# Designing a minibinder against Phloem protein 2

Target, Phloem protein 2: MGQLEVYVVEGKNIKDTDIAGQADPYVELWFEQNKKKRTEARNNTLTPVWDTRFRFPVNPASDKILHLRLSDDDVGADEVIGKVDLDISNIYKDLYEEKWVHLPAKNQTSDGEIRLVLEYFP

Starting binder: NEEERFRENMRKFFFIERVAEYVYNKIMAKGKLTEKDYEFLEKLGELLIEFIEEYSKAPPEDKEEVLEKYGKELKELAMEYLSQ

This is the structural model for those sequences.
């Protein structure tokens, strides 16, 4: 058992089908659906900077898929921009990884990337 | 691009420091330290001193190489100790 820190840095190439060039994006992340964590939304931007760190207690034998969801915080109802089930199992060997992660939408009309830093403390 | 590279390097630099601090705190939390624990603490301290010195002296174009070298060495030391 150790601690995983997930640093959600920023987003880019965000496409929202409702209004061209407009979104209030935020990121949700979890291993277990009932223990989701989220960033604050960033108003009216397609290049948000969140600079938010999350800490998860993790078991390397079971916590291998980090679920990520990028959403638009909208009046009325939030909209999913994209999501991914990210295989992070290499982090338990490598301890550190920083990369752009693509979060495709199911419907082809929205998309986004986030800059993610994974840090494992064994 | 150059600014982004600097920020990425600083993230790795501080990660190396934070992992070392984490391992140190795990050892100190045991209450009773063995001779092997003291040996590991000494190795950890020596590694950090070398890392900081080499990183400070390295020109900007070589800093990533220093991060790679000491990141690997710290990883190996931490995994060896924590696997006991």
């Amino acid at each position: 058992m150790g601690q995983l820190e997930v640093y959600v840095v920023e987003g880019k190439n965000i496409k929202d089908t409702d209004i061209a060039g407009q979104a209030d994006p935020y990121v949700e992340l979890w291993f277990e659906q009932n223990k989701k964590k989220r960033t604050e939304a960033r108003n009216n931007t397609l290049t948000p900077v969140w600079d938010t760190r999350f800490r998860f207690p993790v078991n390397p034998a079971s916590d291998k898929i980090l679920h990520l969801r990028l959403s638009d915080d909208d009046v009325g109802a939030d909209e999913v921009i994209g999501k991914v089930d990210l295989d992070i199992s290499n982090i338990y060997k490598d301890l550190y990884e920083e990369k752009w992660v693509h979060l495709p939408a199911k419907n082809q009309t929205s998309d986004g990337e986030i800059r993610l830093v994974l840090e494992y403390f064994p | 691009n150059e600014e982004e590279r600097f920020r990425e390097n600083m993230r790795k630099f501080f990660f190396i420091e934070r992992v070392a601090e984490y391992v140190y705190n795990k050892i100190m939390a045991k209450g009773k330290l063995t001779e092997k624990d003291y040996e590991f603490l000494e190795k950890l301290g020596e590694l950090l001193i070398e890392f900081i010195e080499e990183y400070s002296k390295a020109p900007p174009e070589d800093k990533e190489e220093v991060l790679e070298k000491y990141g690997k060495e710290l990883k190996e030391l931490a995994m060896e100790y924590l696997s006991q």

All structures and effects on binding described here come from computation, not from experiment.

## Helix 1 and the target's charged strands

Step 1 tests E2Y+E4D+E8R, which is predicted to perform better than the starting design. In helix 1, the binder's E8 forms a salt bridge with target R115 but lies near the like-charged target E98. R8 instead packs against E98, though close to R115. The salt bridge to R115 passes to the binder's D4, despite target E10 nearby, while position 2 makes no lasting contact either way. Rearranged charges may explain the gain, but no mutation is tested alone. All three enter the baseline, the best design so far.

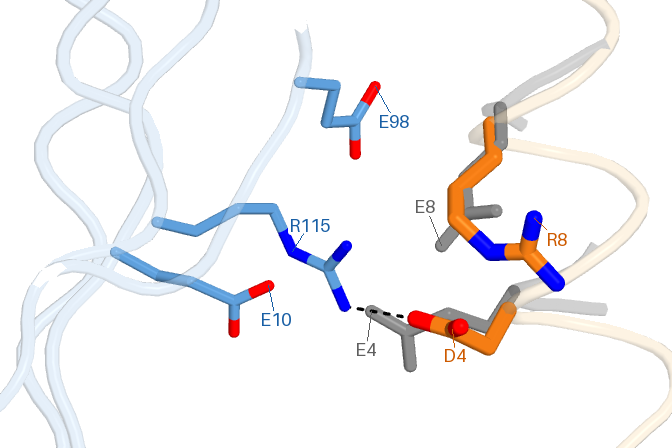
E8R and E4D near target E10, E98 and R115, with old side chains gray, new ones orange and target residues blue. Only one of the repeated predictions is pictured each time, with dashes for its possible hydrogen bonds; the discussion ignores those that don't recur across predictions.

In step 2, K12Q+R18N+K75I is predicted to be strongly detrimental to binding. In the baseline, binder R18 forms salt bridges with target E5 and E119 and rests on F121, despite the nearby R53. Binder K12 lies against target Y96, and K75, in helix 3, touches target L95 and hydrogen-bonds to the K93 backbone. The variant has no reliable bound model, but a short, neutral asparagine could not keep those salt bridges.

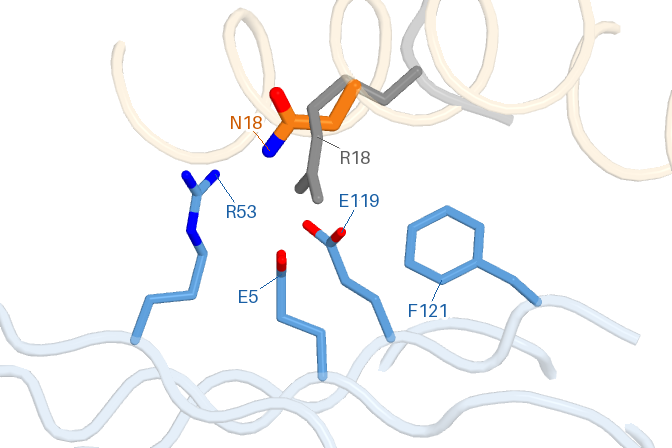
R18N beside target E5, R53, E119 and F121.

The R11K+R18Q+K75M variant of step 3 is expected to bind far more weakly than the baseline. Binder R11 lies against target Y7 and pairs with E98. Lysine retains that charge, whereas the other two mutations remove positive charges. With no trustworthy pose, the cause is uncertain, although neutralizing position 18 is again a suspect.

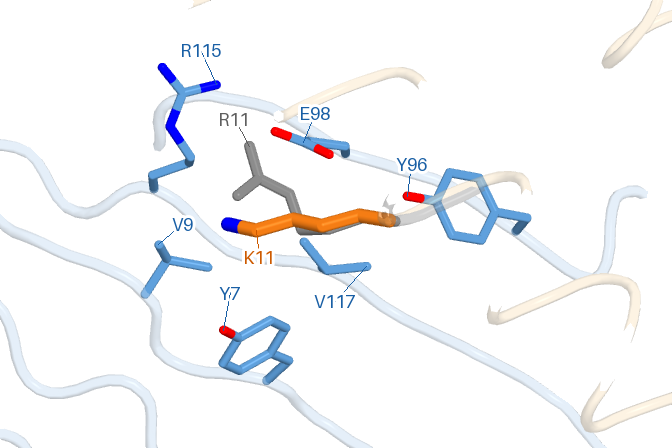
R11K near target Y7, E98 and R115, with the variant overlaid on the earlier design's pose.

In step 4, the modelled binding of D4E+R18Y falls far short of the baseline, and its placement is uncertain. D4E keeps the acid that faces target R115, merely lengthening it. R18Y is the more drastic change: a ring might lie against target F121, but offers no positive charge to E5 and E119.

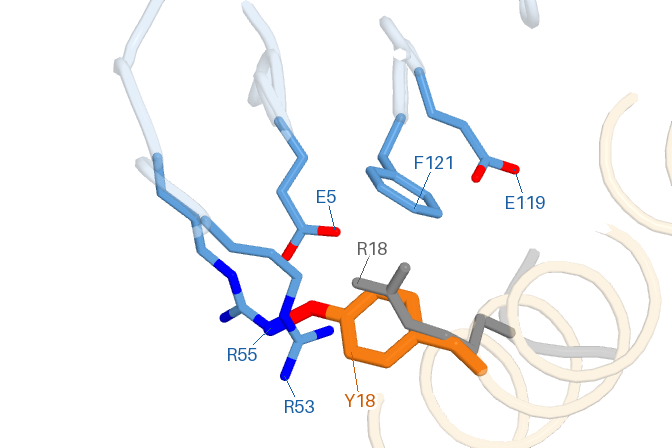
R18Y among target E5, R53, R55, E119 and F121.

Step 5, K12E+R18Y+L82Y, greatly weakens predicted binding and yields no dependable complex. Besides removing the same arginine, it reverses the charge beside target Y96 and puts a bulky ring where binder L82, in helix 3, meets target P122. Any of these could contribute, and the step 1 design remains the baseline.

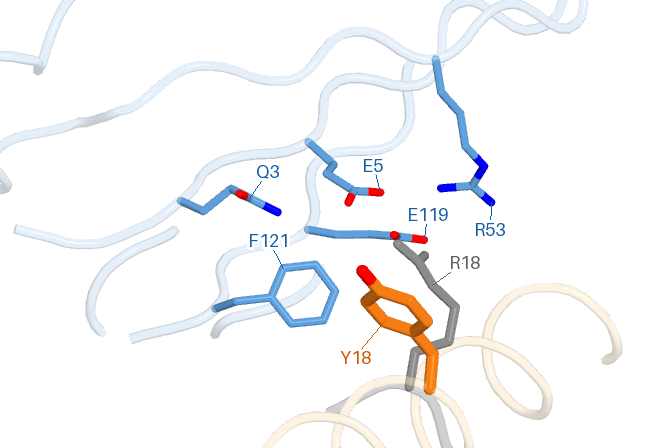
R18Y near target E5, R53, E119 and F121, with the variant superimposed on the earlier pose.

## The nonpolar patch from L95 to F121

For predicted binding, step 6's D4N+V19T+L82W is highly detrimental. D4N removes the charge that pairs with target R115, V19T puts a hydroxyl where valine touches target F121, and L82W adds bulk at target P122. The binder cannot be placed with confidence, so lost charge, added polarity and crowding all remain possible causes.

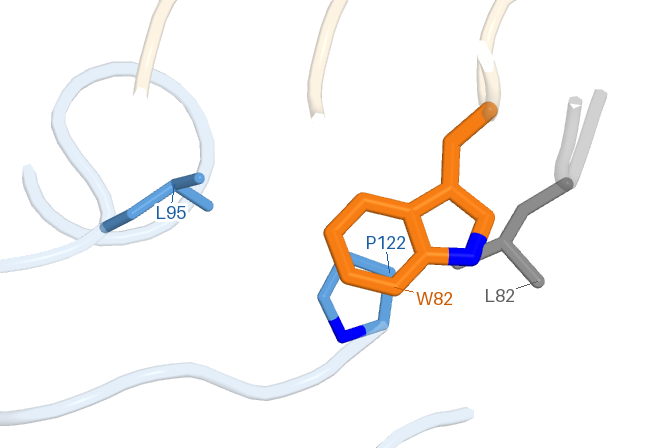
L82W beside target L95 and P122.

In step 7, the F15V+Y22W+K75E form is expected to perform far worse than the baseline. Binder F15 sits at the center of the interface, against target L95, Y96, E119 and F121, a span valine is probably too small to cover. Binder Y22 lies on target F121 and P122 and hydrogen-bonds to their backbone, a geometry tryptophan is unlikely to copy. K75E also reverses a charge. No credible pose emerges to separate these effects.

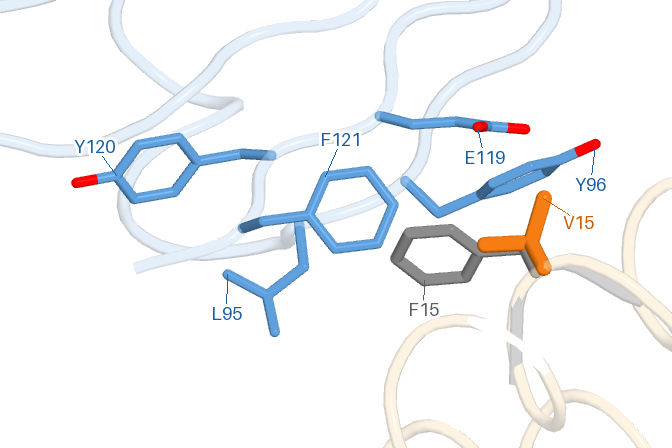
F15V near target L95, Y96, E119 and F121, with the variant placed on the earlier pose.

Applied in step 8, R11K+K12R+V19I is predicted to be detrimental to binding. These conservative mutations keep their partners: binder K11 still meets target Y7 and E98, R12 meets Y96, and I19 meets F121. Elsewhere, binder K75 gains contact with target D94, while D4 loses its salt bridge to target R115. That loss may matter, but the contacts do not clearly explain the decline.

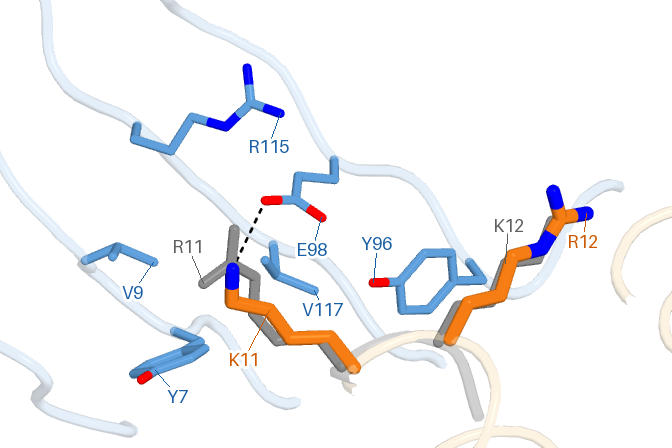
R11K and K12R near target Y7, Y96, E98 and R115.

Step 9's K12L+F15W+L82M variant is predicted to show much weaker binding than the baseline, and has no convincing bound arrangement. All three new side chains are hydrophobic, yet that alone does not make them fit. Tryptophan may be too large for the space between target L95, Y96 and F121, although the changes facing target Y96 and P122 cannot be excluded.

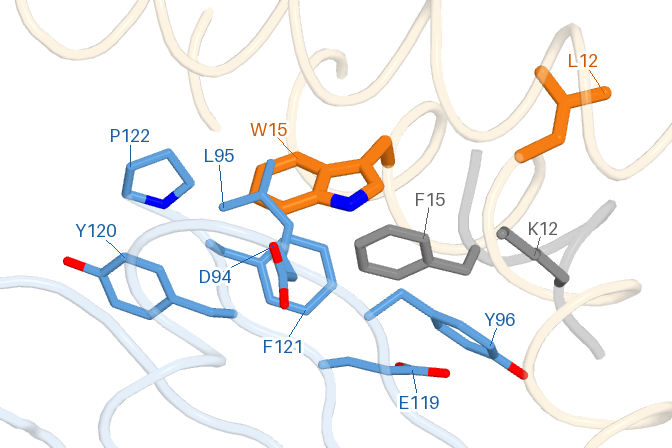
F15W and K12L near target L95, Y96, E119 and F121, with the variant overlaid on the earlier pose.

## Helices 1 and 3 around target Y96

In step 10, the computed binding of R8Y+R11Y+K75Y badly underperforms the baseline. Tyrosines replace both binder arginines beside target E98, as well as the lysine that reaches the target's K93 backbone. The pose is unreliable, but neutral rings cannot reproduce the salt bridge from position 11 to E98, which may be part of the cost.

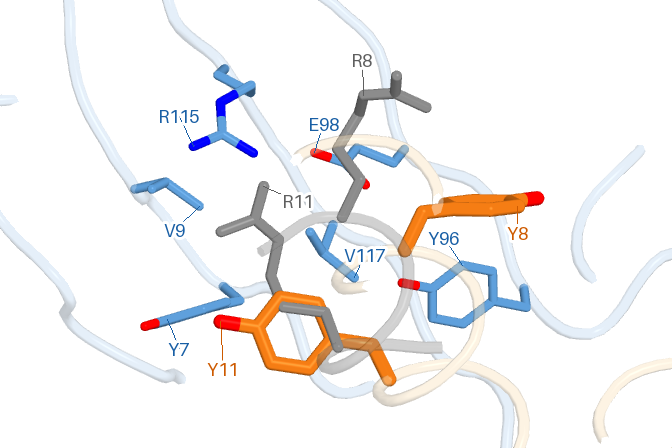
R11Y and R8Y near target Y7, E98 and R115.

Step 11, K12A+E21A+K75A, leaves predicted binding about unchanged. Binder A12 still touches target Y96 and adds a backbone hydrogen bond to it. A75 keeps contact with target L95 but loses the bond to K93, and position 21 has no regular partner before or after. The binder's D4 also loses its salt bridge to target R115, and Y22 its bond to the target's F121 backbone. Neither lysine appears essential, though gains and losses may cancel. These mutations are not kept.

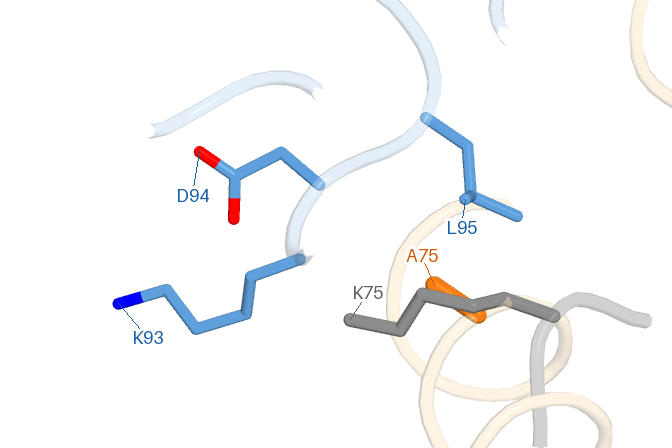
K75A beside target K93, D94 and L95.

For binding to the target, step 12's G71I+A78I is predicted to be beneficial. Neither small helix 3 residue makes a steady target contact beforehand. Now I71 packs against target Y96, while I78 only grazes L95 and P122. Binder K75 gains a salt bridge with target D94, although Y22 loses its hydrogen bond to target P122 and M79 loses contact with that proline. Covering more of the Y96 ring plausibly helps, and replacing glycine may also steady the helix. Both mutations join the baseline.

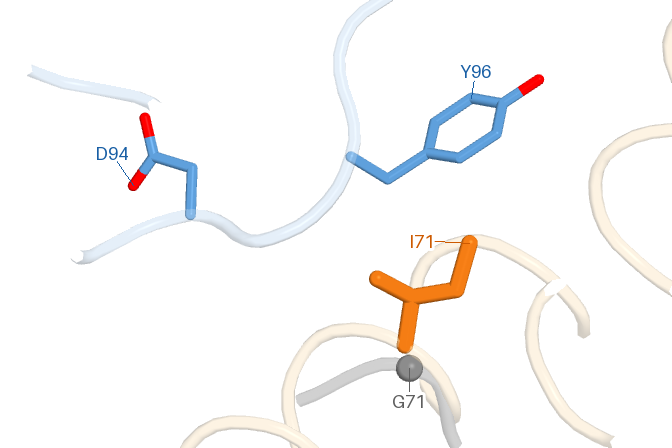
G71I beside target D94 and Y96.

## The target's C-terminal end

In step 13, the R18F+L82W form is predicted to perform far worse than the new baseline. Binder F18 still rests on target F121, but the salt bridges to E5 and E119 are gone. W82 hardly reaches target P122, and binder Y22 trades its packing on P122 for target Q3, while I78 settles against P122. As with the earlier R18 replacements, the result suggests that packing cannot substitute for charge here, though L82W may share the blame.

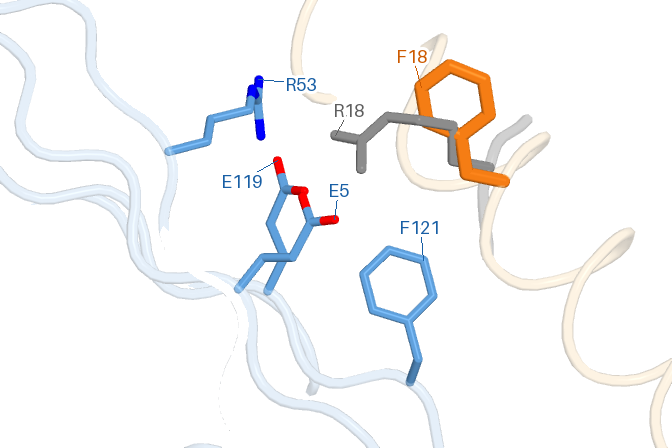
R18F among target E5, R53, E119 and F121.

Step 14 applies K12A+V19L+L82M, which is expected to be beneficial for binding. Binder A12 again touches target Y96 and makes the backbone hydrogen bond. L19 and M82 retain their predecessors' contacts with target F121 and P122, respectively. Binder Y22 regains its bond to the P122 backbone, while K75 lets go of target D94. A better nonpolar fit is plausible, but no single mutation can be credited. All three are carried forward, including L82M, whose presence in step 9 shows how companions can obscure a mutation's effect.

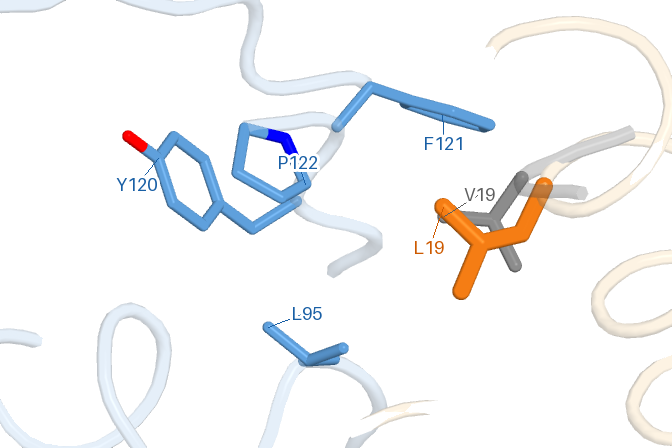
V19L near target L95, Y120, F121 and P122.

## Along the binding face of helix 1

The R11H+F15K+K75D variant in step 15 is expected to bind far more weakly than the baseline. Histidine is shorter than arginine and mostly uncharged, making it a poor partner for target E98. F15K puts a charge into the largely nonpolar center, and K75D places an acid by target L95, near D94. These are chemical inferences, since the model finds no secure placement.

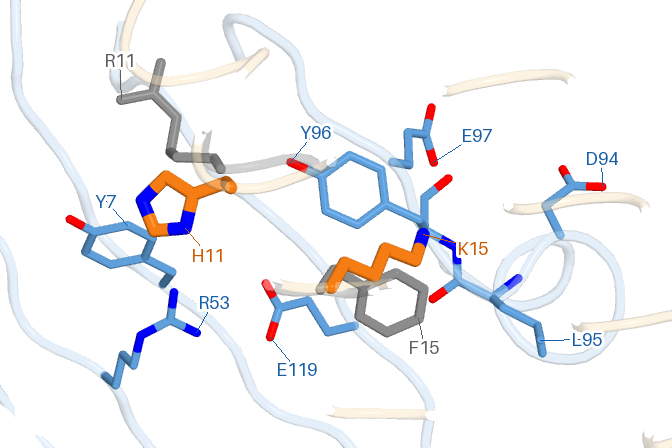
R11H and F15K near target Y7, L95, Y96 and E119, with the variant superimposed on the earlier pose.

In step 16, the predicted binding of D4P+L19I+Y22D underperforms the baseline. Binder P4 gives up the salt bridge with target R115. I19 and D22 both touch target F121, but D22 loses tyrosine's backbone hydrogen bonds and its packing on P122. New contacts from binder K75 to target D94 and from M79 to target L95 apparently do not compensate.

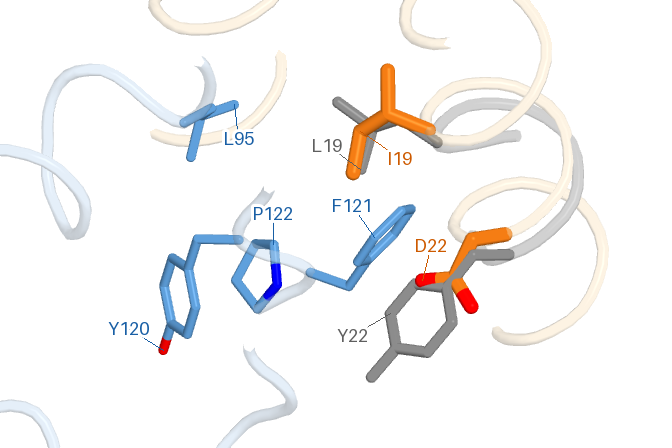
Y22D and L19I near target L95, F121 and P122.

Step 17, R8D+A12I+K75R, weakens predicted binding. Binder D8 returns a negative charge to the vicinity of target E98, and D4 loses its salt bridge with target R115. I12 touches target Y96 without alanine's backbone hydrogen bond. R75 keeps contact with target L95 and bonds to the K93 backbone, but repulsion and the lost bonds probably outweigh this. The baseline stands.

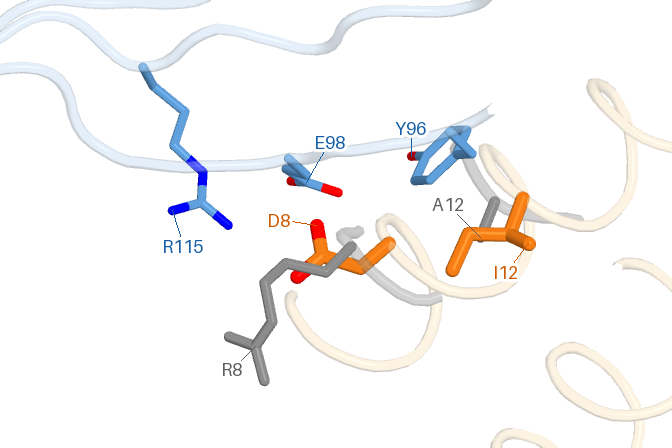
R8D and A12I near target Y96, E98 and R115.

## What this target wants from a binder

The best design is that of step 14, combining E2Y+E4D+E8R+K12A+V19L+G71I+A78I+L82M. Its modelled interface is confident, and it is predicted to bind far better than the starting design.

Final binder: NYEDRFRRNMRAFFFIERLAEYVYNKIMAKGKLTEKDYEFLEKLGELLIEFIEEYSKAPPEDKEEVLEKYIKELKELIMEYMSQ

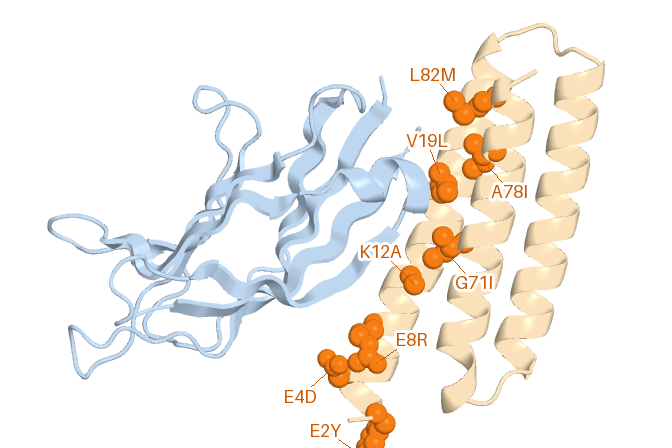
The final complex, with the target pale blue, the binder pale orange and side chains that differ from the start as orange spheres.

Because mutations are tested in groups, the preferences at each position are inferences. The predictions favor a nonpolar center, with binder F15 against target L95, Y96 and F121, and L19 on F121. Next to it, Y22 combines ring packing with hydrogen bonds to the target's F121 and P122 backbone, and binder K26 also bonds to P122. Target Y96 appears well served by a small residue at binder position 12 and an isoleucine at 71, while target P122 accommodates a flexible methionine at 82.

Around this center, the predictions favor matched charges: binder R18 for target E119, R11 for target E98, and D4 for target R115, with arginine preferred over an acid at binder position 8. Position 75 looks more tolerant, as its contacts vary among good designs.

The predictions argue most strongly against replacing binder R18 or F15, since every variant that does so fares far worse. They also discourage replacing R11 or Y22, putting large aromatic rings at position 82, and swapping in threonine or isoleucine at position 19.